# Side-chain substitutions in a minibinder against a HEPN domain-containing protein

The target was a HEPN domain-containing protein from the DPANN group.

Target sequence: MPTSTDFLKAKDNATQKYEGARHLLNVTFPTVKDPKLLLGVIDNLVCSMEHSIEAILIYERLLRFVPVYSNDPKSQFNMFRQKSMNRNNISPKYVNLYLELKDILELHKKSPMAFQRGNKFVICNKDYMLKTLSINDIKDFLAQTKEFLDISEKVISKYGQENKNI

Starting binder: SGGPLNKVNKEMLPKEPEEAKKDKERILEHVQTLTKFFSEKELEEIKKILRKVYDEYIKMLEEEEAAQ

Here is the predicted structure of the unmutated complex.
């Protein structure tokens, strides 16, 4: 059975992954300029969002707001979308972001080419269309991930209040 | 003005030498986790570049502190 330290650790992991993505984008990438570093940014943002979902679900499972679920990221994402998102009035835009980031990473796995063309970064898929990203697109991903991180912290910070209302 | 330090926005970096040393070690450790996208040789090359940038930045901070 999960404990309160478990959702706090998940929140800390989400923060660490977000900060990793921020440092990759703002320090490592400008220095090294390898387009694959931007895939590293996106991967860290996905991990941050997965840990944020995990924190919310551990918290809500302790309060019995959600049924038992499997601990893999896909099962966690499905439970979050089906139950926790609406309970906490969380915008669907973060689910859409998560899915978009996963799609970018999946495109790279099928065609491991990435290169810079002017102010844009291109990820090729041998079977499908090219994906083009700007630095501003990635900055926006970072900002929305930070929003979701802050939302997850607000949800789990209500622990004592939720107990009183039951 | 041609050094590696000019490629990085210094506003994102710590302003004290000891904090910059800690940030150096943290970012090098984090870069080592990018094994999905880089070979070990590529990761060592990235870390070498980052060490050079941070060492130059830390030296600059220490010189500024000494000049008061």
């Amino acid at each position: 059975m999960p404990t309160s330290t478990d959702f706090l650790k998940a929140k800390d992991n989400a923060t660490q992954k977000y900060e990793g993505a921020r440092h990759l984008l703002n320090v490592t990438f400008p220095t090294v300029k390898d387009p694959k570093l931007l895939l590293g940014v996106i991967d860290n943002l996905v991990c941050s969002m997965e840990h944020s979902i995990e924190a919310i679900l551990i918290y809500e499972r302790l309060l019995r707001f959600v049924p038992v679920y499997s601990n893999d990221p896909k099962s966690q994402f499905n439970m979050f979308r089906q139950k926790s998102m609406n309970r906490n009035n969380i915008s669907p835009k973060y689910v859409n972001l998560y899915l978009e980031l996963k799609d970018i990473l999946e495109l790279h796995k099928k065609s491991p080419m990435a290169f810079q063309r002017g102010n844009k970064f291109v990820i090729c898929n041998k079977d499908y269309m090219l994906k083009t990203l700007s630095i501003n697109d990635i900055k926006d991903f970072l900002a929305q991930t930070k929003e979701f991180l802050d939302i997850s912290e607000k949800v789990i910070s209500k622990y004592g209040q939720e107990n009183k209302n039951i | 003005s041609g050094g590696p330090l000019n490629k990085v926005n210094k506003e994102m970096l710590p302003k004290e030498p000891e904090e910059a040393k800690k940030d150096k070690e943290r970012i090098l450790e984090h870069v080592q986790t990018l094994t999905k996208f880089f070979s070990e040789k590529e990761l060592e090359e990235i870390k070498k570049i980052l060490r050079k940038v941070y060492d130059e930045y830390i030296k600059m901070l220490e010189e500024e502190e000494a000049a008061q």

Every structure and effect on binding reported here came from computation, not experiment.

## The second helix and the preceding loop

The first variant changed Ile46 to Leu in the binder's second helix, where isoleucine lay against the target's Val32. With this substitution, the target was predicted to be held more weakly. Leucine still reached Val32, but the binder's Phe37 lost its backbone hydrogen bond to the target's Lys36, so the different branching may have disturbed the fit nearby.

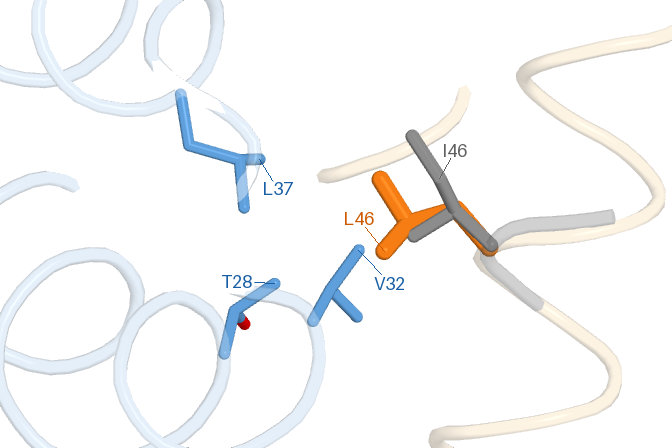
Ile46 to Leu beside the target's Thr28, Val32 and Leu37, with the old side chain in gray, the new in orange and target residues in blue. Throughout, dashed lines are the polar contacts of just the one model drawn; the description keeps to bonds found in a majority of the models.

The binder's Phe38, in the loop between the helices, rested on the target's Asp34, Lys36 and Leu37. Following a change of Phe38 to Gly, predicted binding was greatly reduced. Glycine only grazed the target's Lys36, and the binder's Phe37 again lost its backbone hydrogen bond, although it reached the target's Leu105. Removing the ring probably left a cavity and loosened the loop.

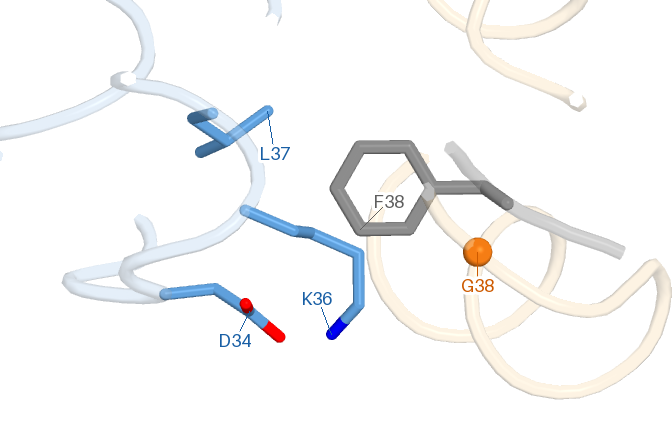
Phe38 to Gly, with the target's Asp34, Lys36 and Leu37.

## The first helix and flanking contacts

In the binder's first helix, His30 contacted the target's Gly20 and Leu24 and hydrogen-bonded to its Asn44. Carrying His30 to Tyr, the binder was expected to attach more firmly, and this became the best design so far. Tyrosine gave up the hydrogen bond but spread across the target's Glu19, Gly20, His23 and Leu24. The binder's Leu34 also met the target's Gly40, while its Val8 left the target's Val27. The larger ring probably made better use of the helix surface exposed at Gly20, which has no side chain.

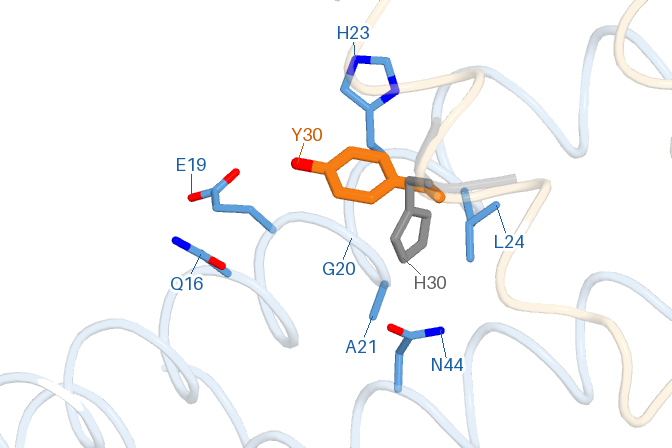
His30 to Tyr, with target residues including Glu19, Gly20, His23, Leu24 and Asn44.

Leu13 to Val and Leu50 to Phe were then combined. The binder's Leu13, in the N-terminal loop, touched the target's Val27, and its Leu50, in the second helix, touched the target's Thr28 and Thr31. When both were applied, the modelled interaction weakened sharply. The binder shifted, valine made no stable contact, and phenylalanine merely brushed Thr28. Valine may have been too short or the ring too bulky.

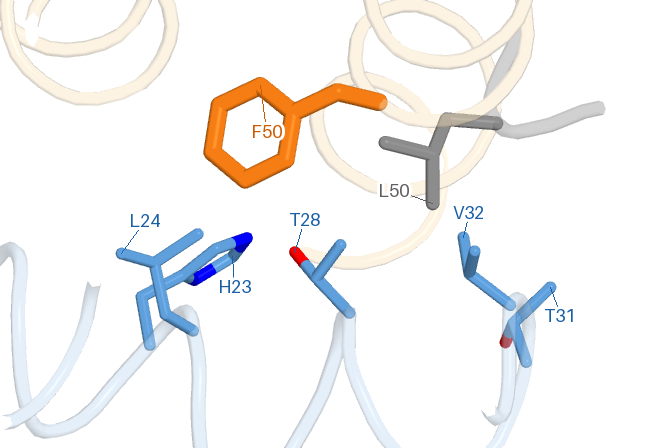
Leu50 to Phe, with target residues including Thr28, Thr31 and Val32.

## The interhelical loop and the target's Lys36

Another variant paired Phe37 to Lys with Phe38 to Met. Together, these binder rings covered the target's Asp34, Lys36, Leu37, Leu39, Gly40 and Asp43. The prediction placed the pair far below the best design so far. No reliable binding arrangement emerged, perhaps because flexible chains, one of them charged, could not replace the flat, nonpolar rings.

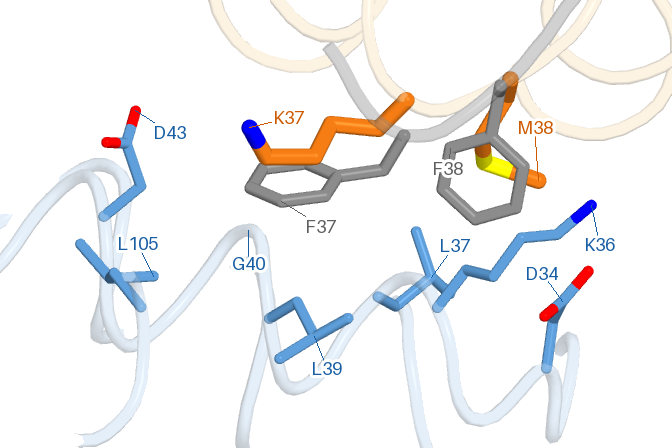
Phe37 to Lys and Phe38 to Met, with target residues including Lys36, Leu37, Leu39 and Asp43.

Early in the second helix, the binder's Glu42 formed a salt bridge with the target's Lys36. Assessed with Glu42 to Pro, the binder was predicted to underperform the best design so far by a wide margin. Its placement became uncertain. Proline removed the charge, but it also constrains the backbone and lacks an amide hydrogen, which may have distorted the helix.

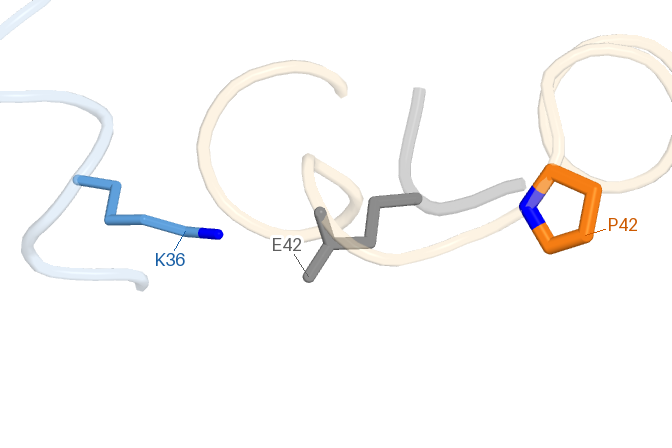
Glu42 to Pro overlaid on the earlier design's pose, with the target's Lys36.

Glu42 to Gln replaced the same salt-bridging side chain with a neutral one of similar size. With this substitution, the target was predicted to be held about equally tightly, and glutamate was retained. Glutamine hardly reached the target's Lys36. The salt bridge thus seemed dispensable, pointing to the backbone as proline's problem.

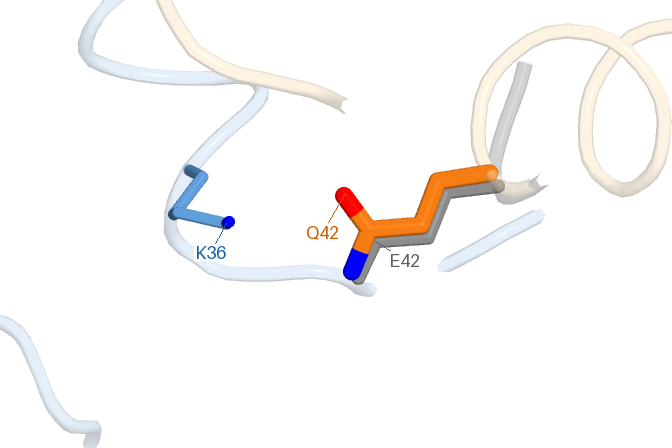
Glu42 to Gln, with the target's Lys36.

Leu13 to His and Phe38 to Lys altered the binder residues lying on the target's Val27 and on its Asp34, Lys36 and Leu37, respectively. Following these substitutions, predicted binding fell steeply. The model could not place the binder with confidence. Both put polar groups at formerly nonpolar contacts, and the new lysine may have been repelled by the target's Lys36, but their effects could not be separated.

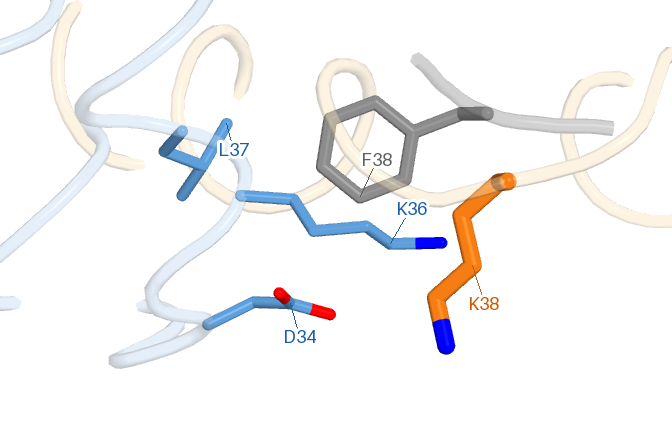
Phe38 to Lys overlaid on the earlier design's pose, with the target's Asp34, Lys36 and Leu37.

Lys7 to Asn was tested with Phe37 to Leu. The binder's Lys7, in the N-terminal loop, skimmed the target's Pro30 and Thr31, while its Phe37 lay across the target's Leu39, Gly40 and Asp43. Carrying both substitutions, the binder was expected to attach less firmly. Asparagine remained peripheral. Leucine kept the backbone hydrogen bond but packed only against Leu39, and the binder's Lys36 lost its salt bridge to Asp43. The smaller footprint at position 37 was the likelier cause, though it was not isolated.

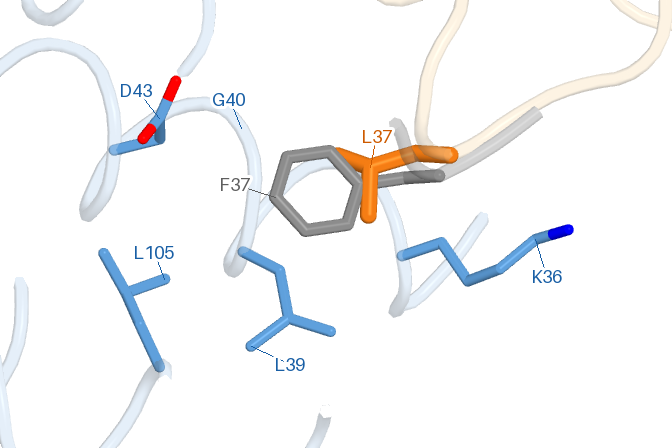
Phe37 to Leu, with target residues including Lys36, Leu39, Gly40 and Asp43.

## The first helix and the loops on either side

Val31 to Leu enlarged a residue of the binder's first helix that only lightly touched the target's Leu24 and Thr28. When it was applied, the modelled interaction weakened greatly. Leucine made the same faint contacts, so these did not explain the result; crowding within the binder was one possibility.

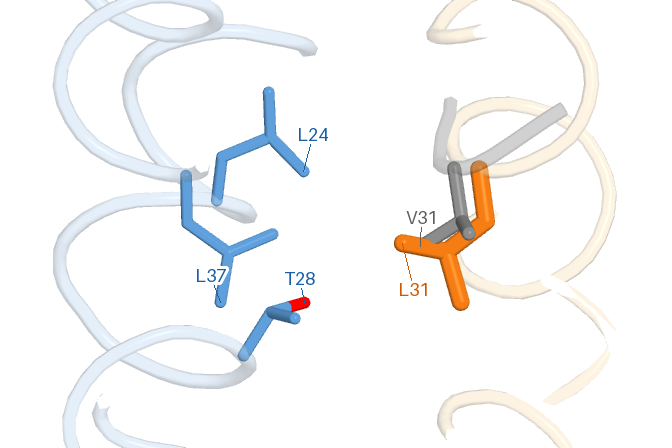
Val31 to Leu, with the target's Leu24, Thr28 and Leu37.

Met12 to Glu was combined with Ile27 to Ala. The binder's Met12, in the N-terminal loop, lay against the target's Asn26, and its Ile27, in the first helix, against the target's His23, Val27 and Thr28. The prediction ranked this variant above the best design so far, which it replaced. Glutamate kept the Asn26 contact and formed a salt bridge with the target's Arg22, while alanine scarcely touched His23. The binder's Lys7 gained a backbone hydrogen bond to the target's Thr31, against which the binder's Val53 now also packed. The charge pairing, a closer fit allowed by alanine, or both may have been responsible.

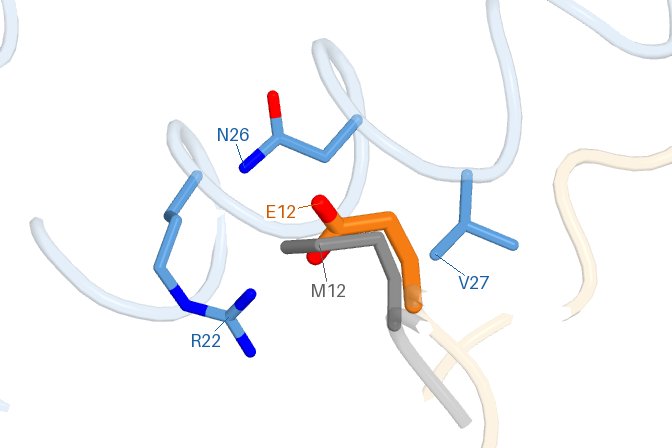
Met12 to Glu, with the target's Arg22, Asn26 and Val27.

Glu29 to Asp shortened a side chain in the binder's first helix that had no persistent target contact. Once assessed, the variant was predicted to perform like the best design so far and was not kept. Aspartate also stayed clear of the target, which probably explained the indifference.

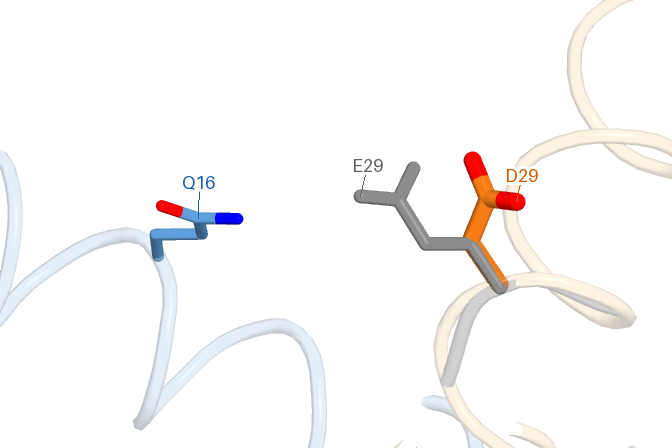
Glu29 to Asp, with the target's Gln16.

Tyr30 to Leu and Phe37 to Val were made together. The binder's Tyr30 covered the target's Gly20, His23 and Leu24, and its Phe37 by now spanned the target's Leu39, Gly40, Asp43, Leu105 and His108. With these substitutions, the target was predicted to be held far more weakly. No dependable pose was found, suggesting that smaller aliphatic groups could not replace both rings at once.

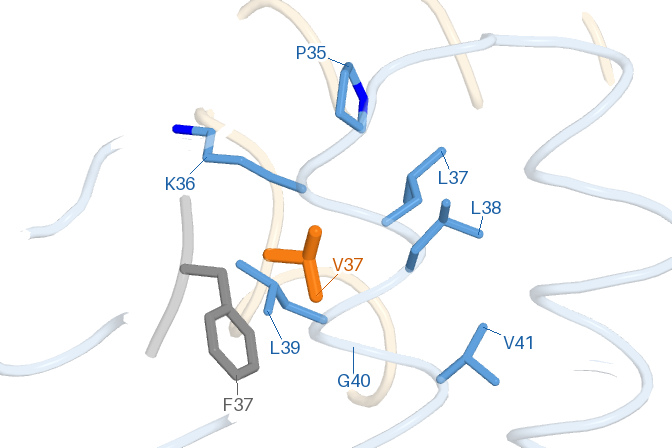
Phe37 to Val overlaid on the earlier design's pose, with target residues including Lys36, Leu39 and Gly40.

## Contacts across both helices

In the binder's second helix, Glu42 to Arg accompanied Tyr54 to Trp. The glutamate paired with the target's Lys36, and the tyrosine hydrogen-bonded to the target's His23. Following the substitutions, predicted binding was essentially unaltered, and neither was carried forward. Arginine formed a salt bridge with the target's Asp34 instead, while tryptophan only grazed its His23 and Val27. The binder's N-terminal loop also exchanged contacts, so gains and losses may have cancelled.

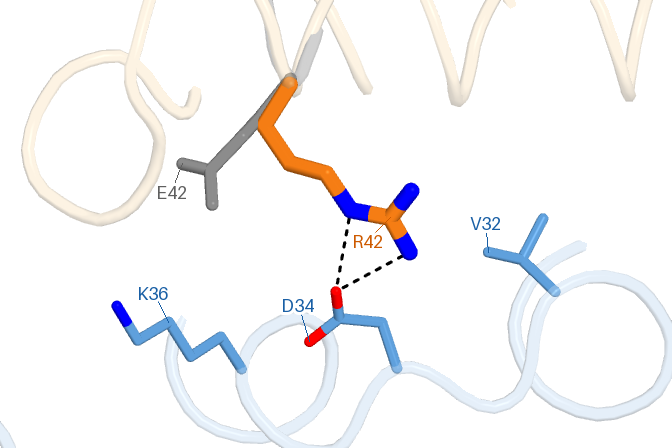
Glu42 to Arg, with the target's Val32, Asp34 and Lys36.

Asn9 to Gly was paired with Leu50 to Met. The binder's Asn9, in the N-terminal loop, brushed the target's Asn26, and its Leu50 rested on the target's Thr28 and Thr31. Carrying both, the binder was expected to attach with about equal firmness, and the best design so far stood. Glycine made no lasting contact, but methionine preserved the threonine packing, probably because it is flexible and near leucine in size. The binder's Lys7 left Thr31, while its Val8 regained the target's Val27.

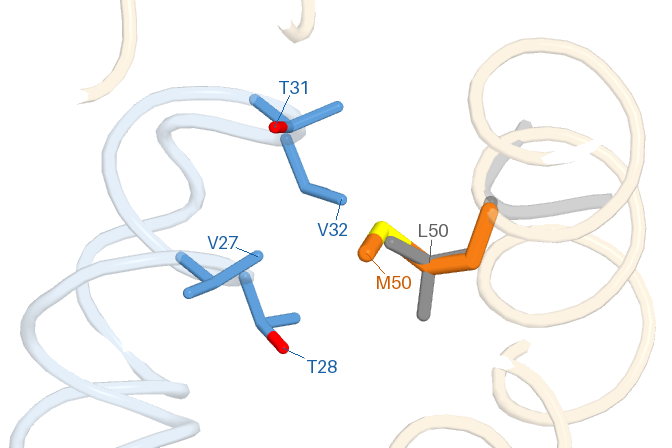
Leu50 to Met, with the target's Val27, Thr28, Thr31 and Val32.

Val31 to Phe and Phe37 to His changed the binder's light contact with the target's Leu24 and Thr28 and its broad one stretching from Leu39 to His108. When both were applied, the modelled interaction weakened markedly. The new phenylalanine reached the target's Leu37. Histidine touched the target's Leu39 and hydrogen-bonded to its Asp43, but lost the remaining packing and the backbone hydrogen bond. The binder's Leu50 also left the target's Thr31. Either added bulk at position 31 or the smaller, polar ring could have been responsible.

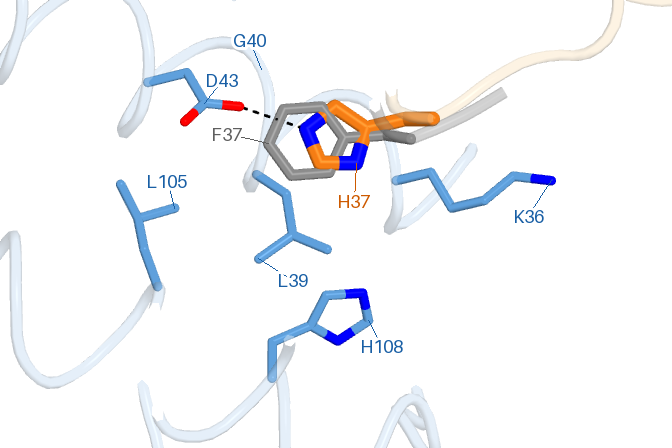
Phe37 to His, with the target's Lys36, Leu39, Gly40, Asp43, Leu105 and His108.

## What the target asks of a binder

The best design overall carried His30 to Tyr, Met12 to Glu and Ile27 to Ala. It had a confidently modelled interface and was predicted to bind far better than the starting binder.

Final binder: SGGPLNKVNKEELPKEPEEAKKDKERALEYVQTLTKFFSEKELEEIKKILRKVYDEYIKMLEEEEAAQ

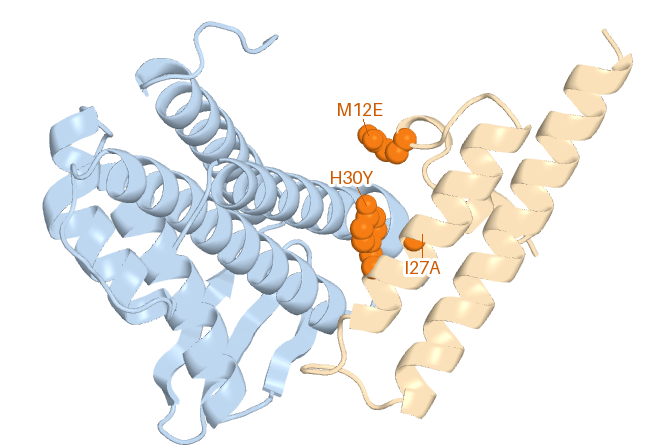
The final complex, with the target in pale blue, the binder in pale orange and side chains that differ from the start as orange spheres.

The predictions favored an interface carried by aromatic rings: the binder's Tyr30 over the target's Gly20, His23 and Leu24, its Phe37 over the patch around the target's Leu39 and Gly40, and its Phe38 against the target's Asp34, Lys36 and Leu37. Every variant that replaced either phenylalanine fared worse, although most included a second substitution.

Around these rings, the models favored the binder's Ile46 against the target's Val32, leucine or methionine at binder position 50 against the target's Thr28 and Thr31, and Glu12 near the target's Arg22, tested only together with Ala27. Leu13 appeared worth keeping, though it was never changed alone. Binder position 29 accepted either acidic residue, and position 42 did not need its negative charge. The predictions argued against proline at 42, side chains larger than valine at 31, and smaller or polar replacements for the loop phenylalanines.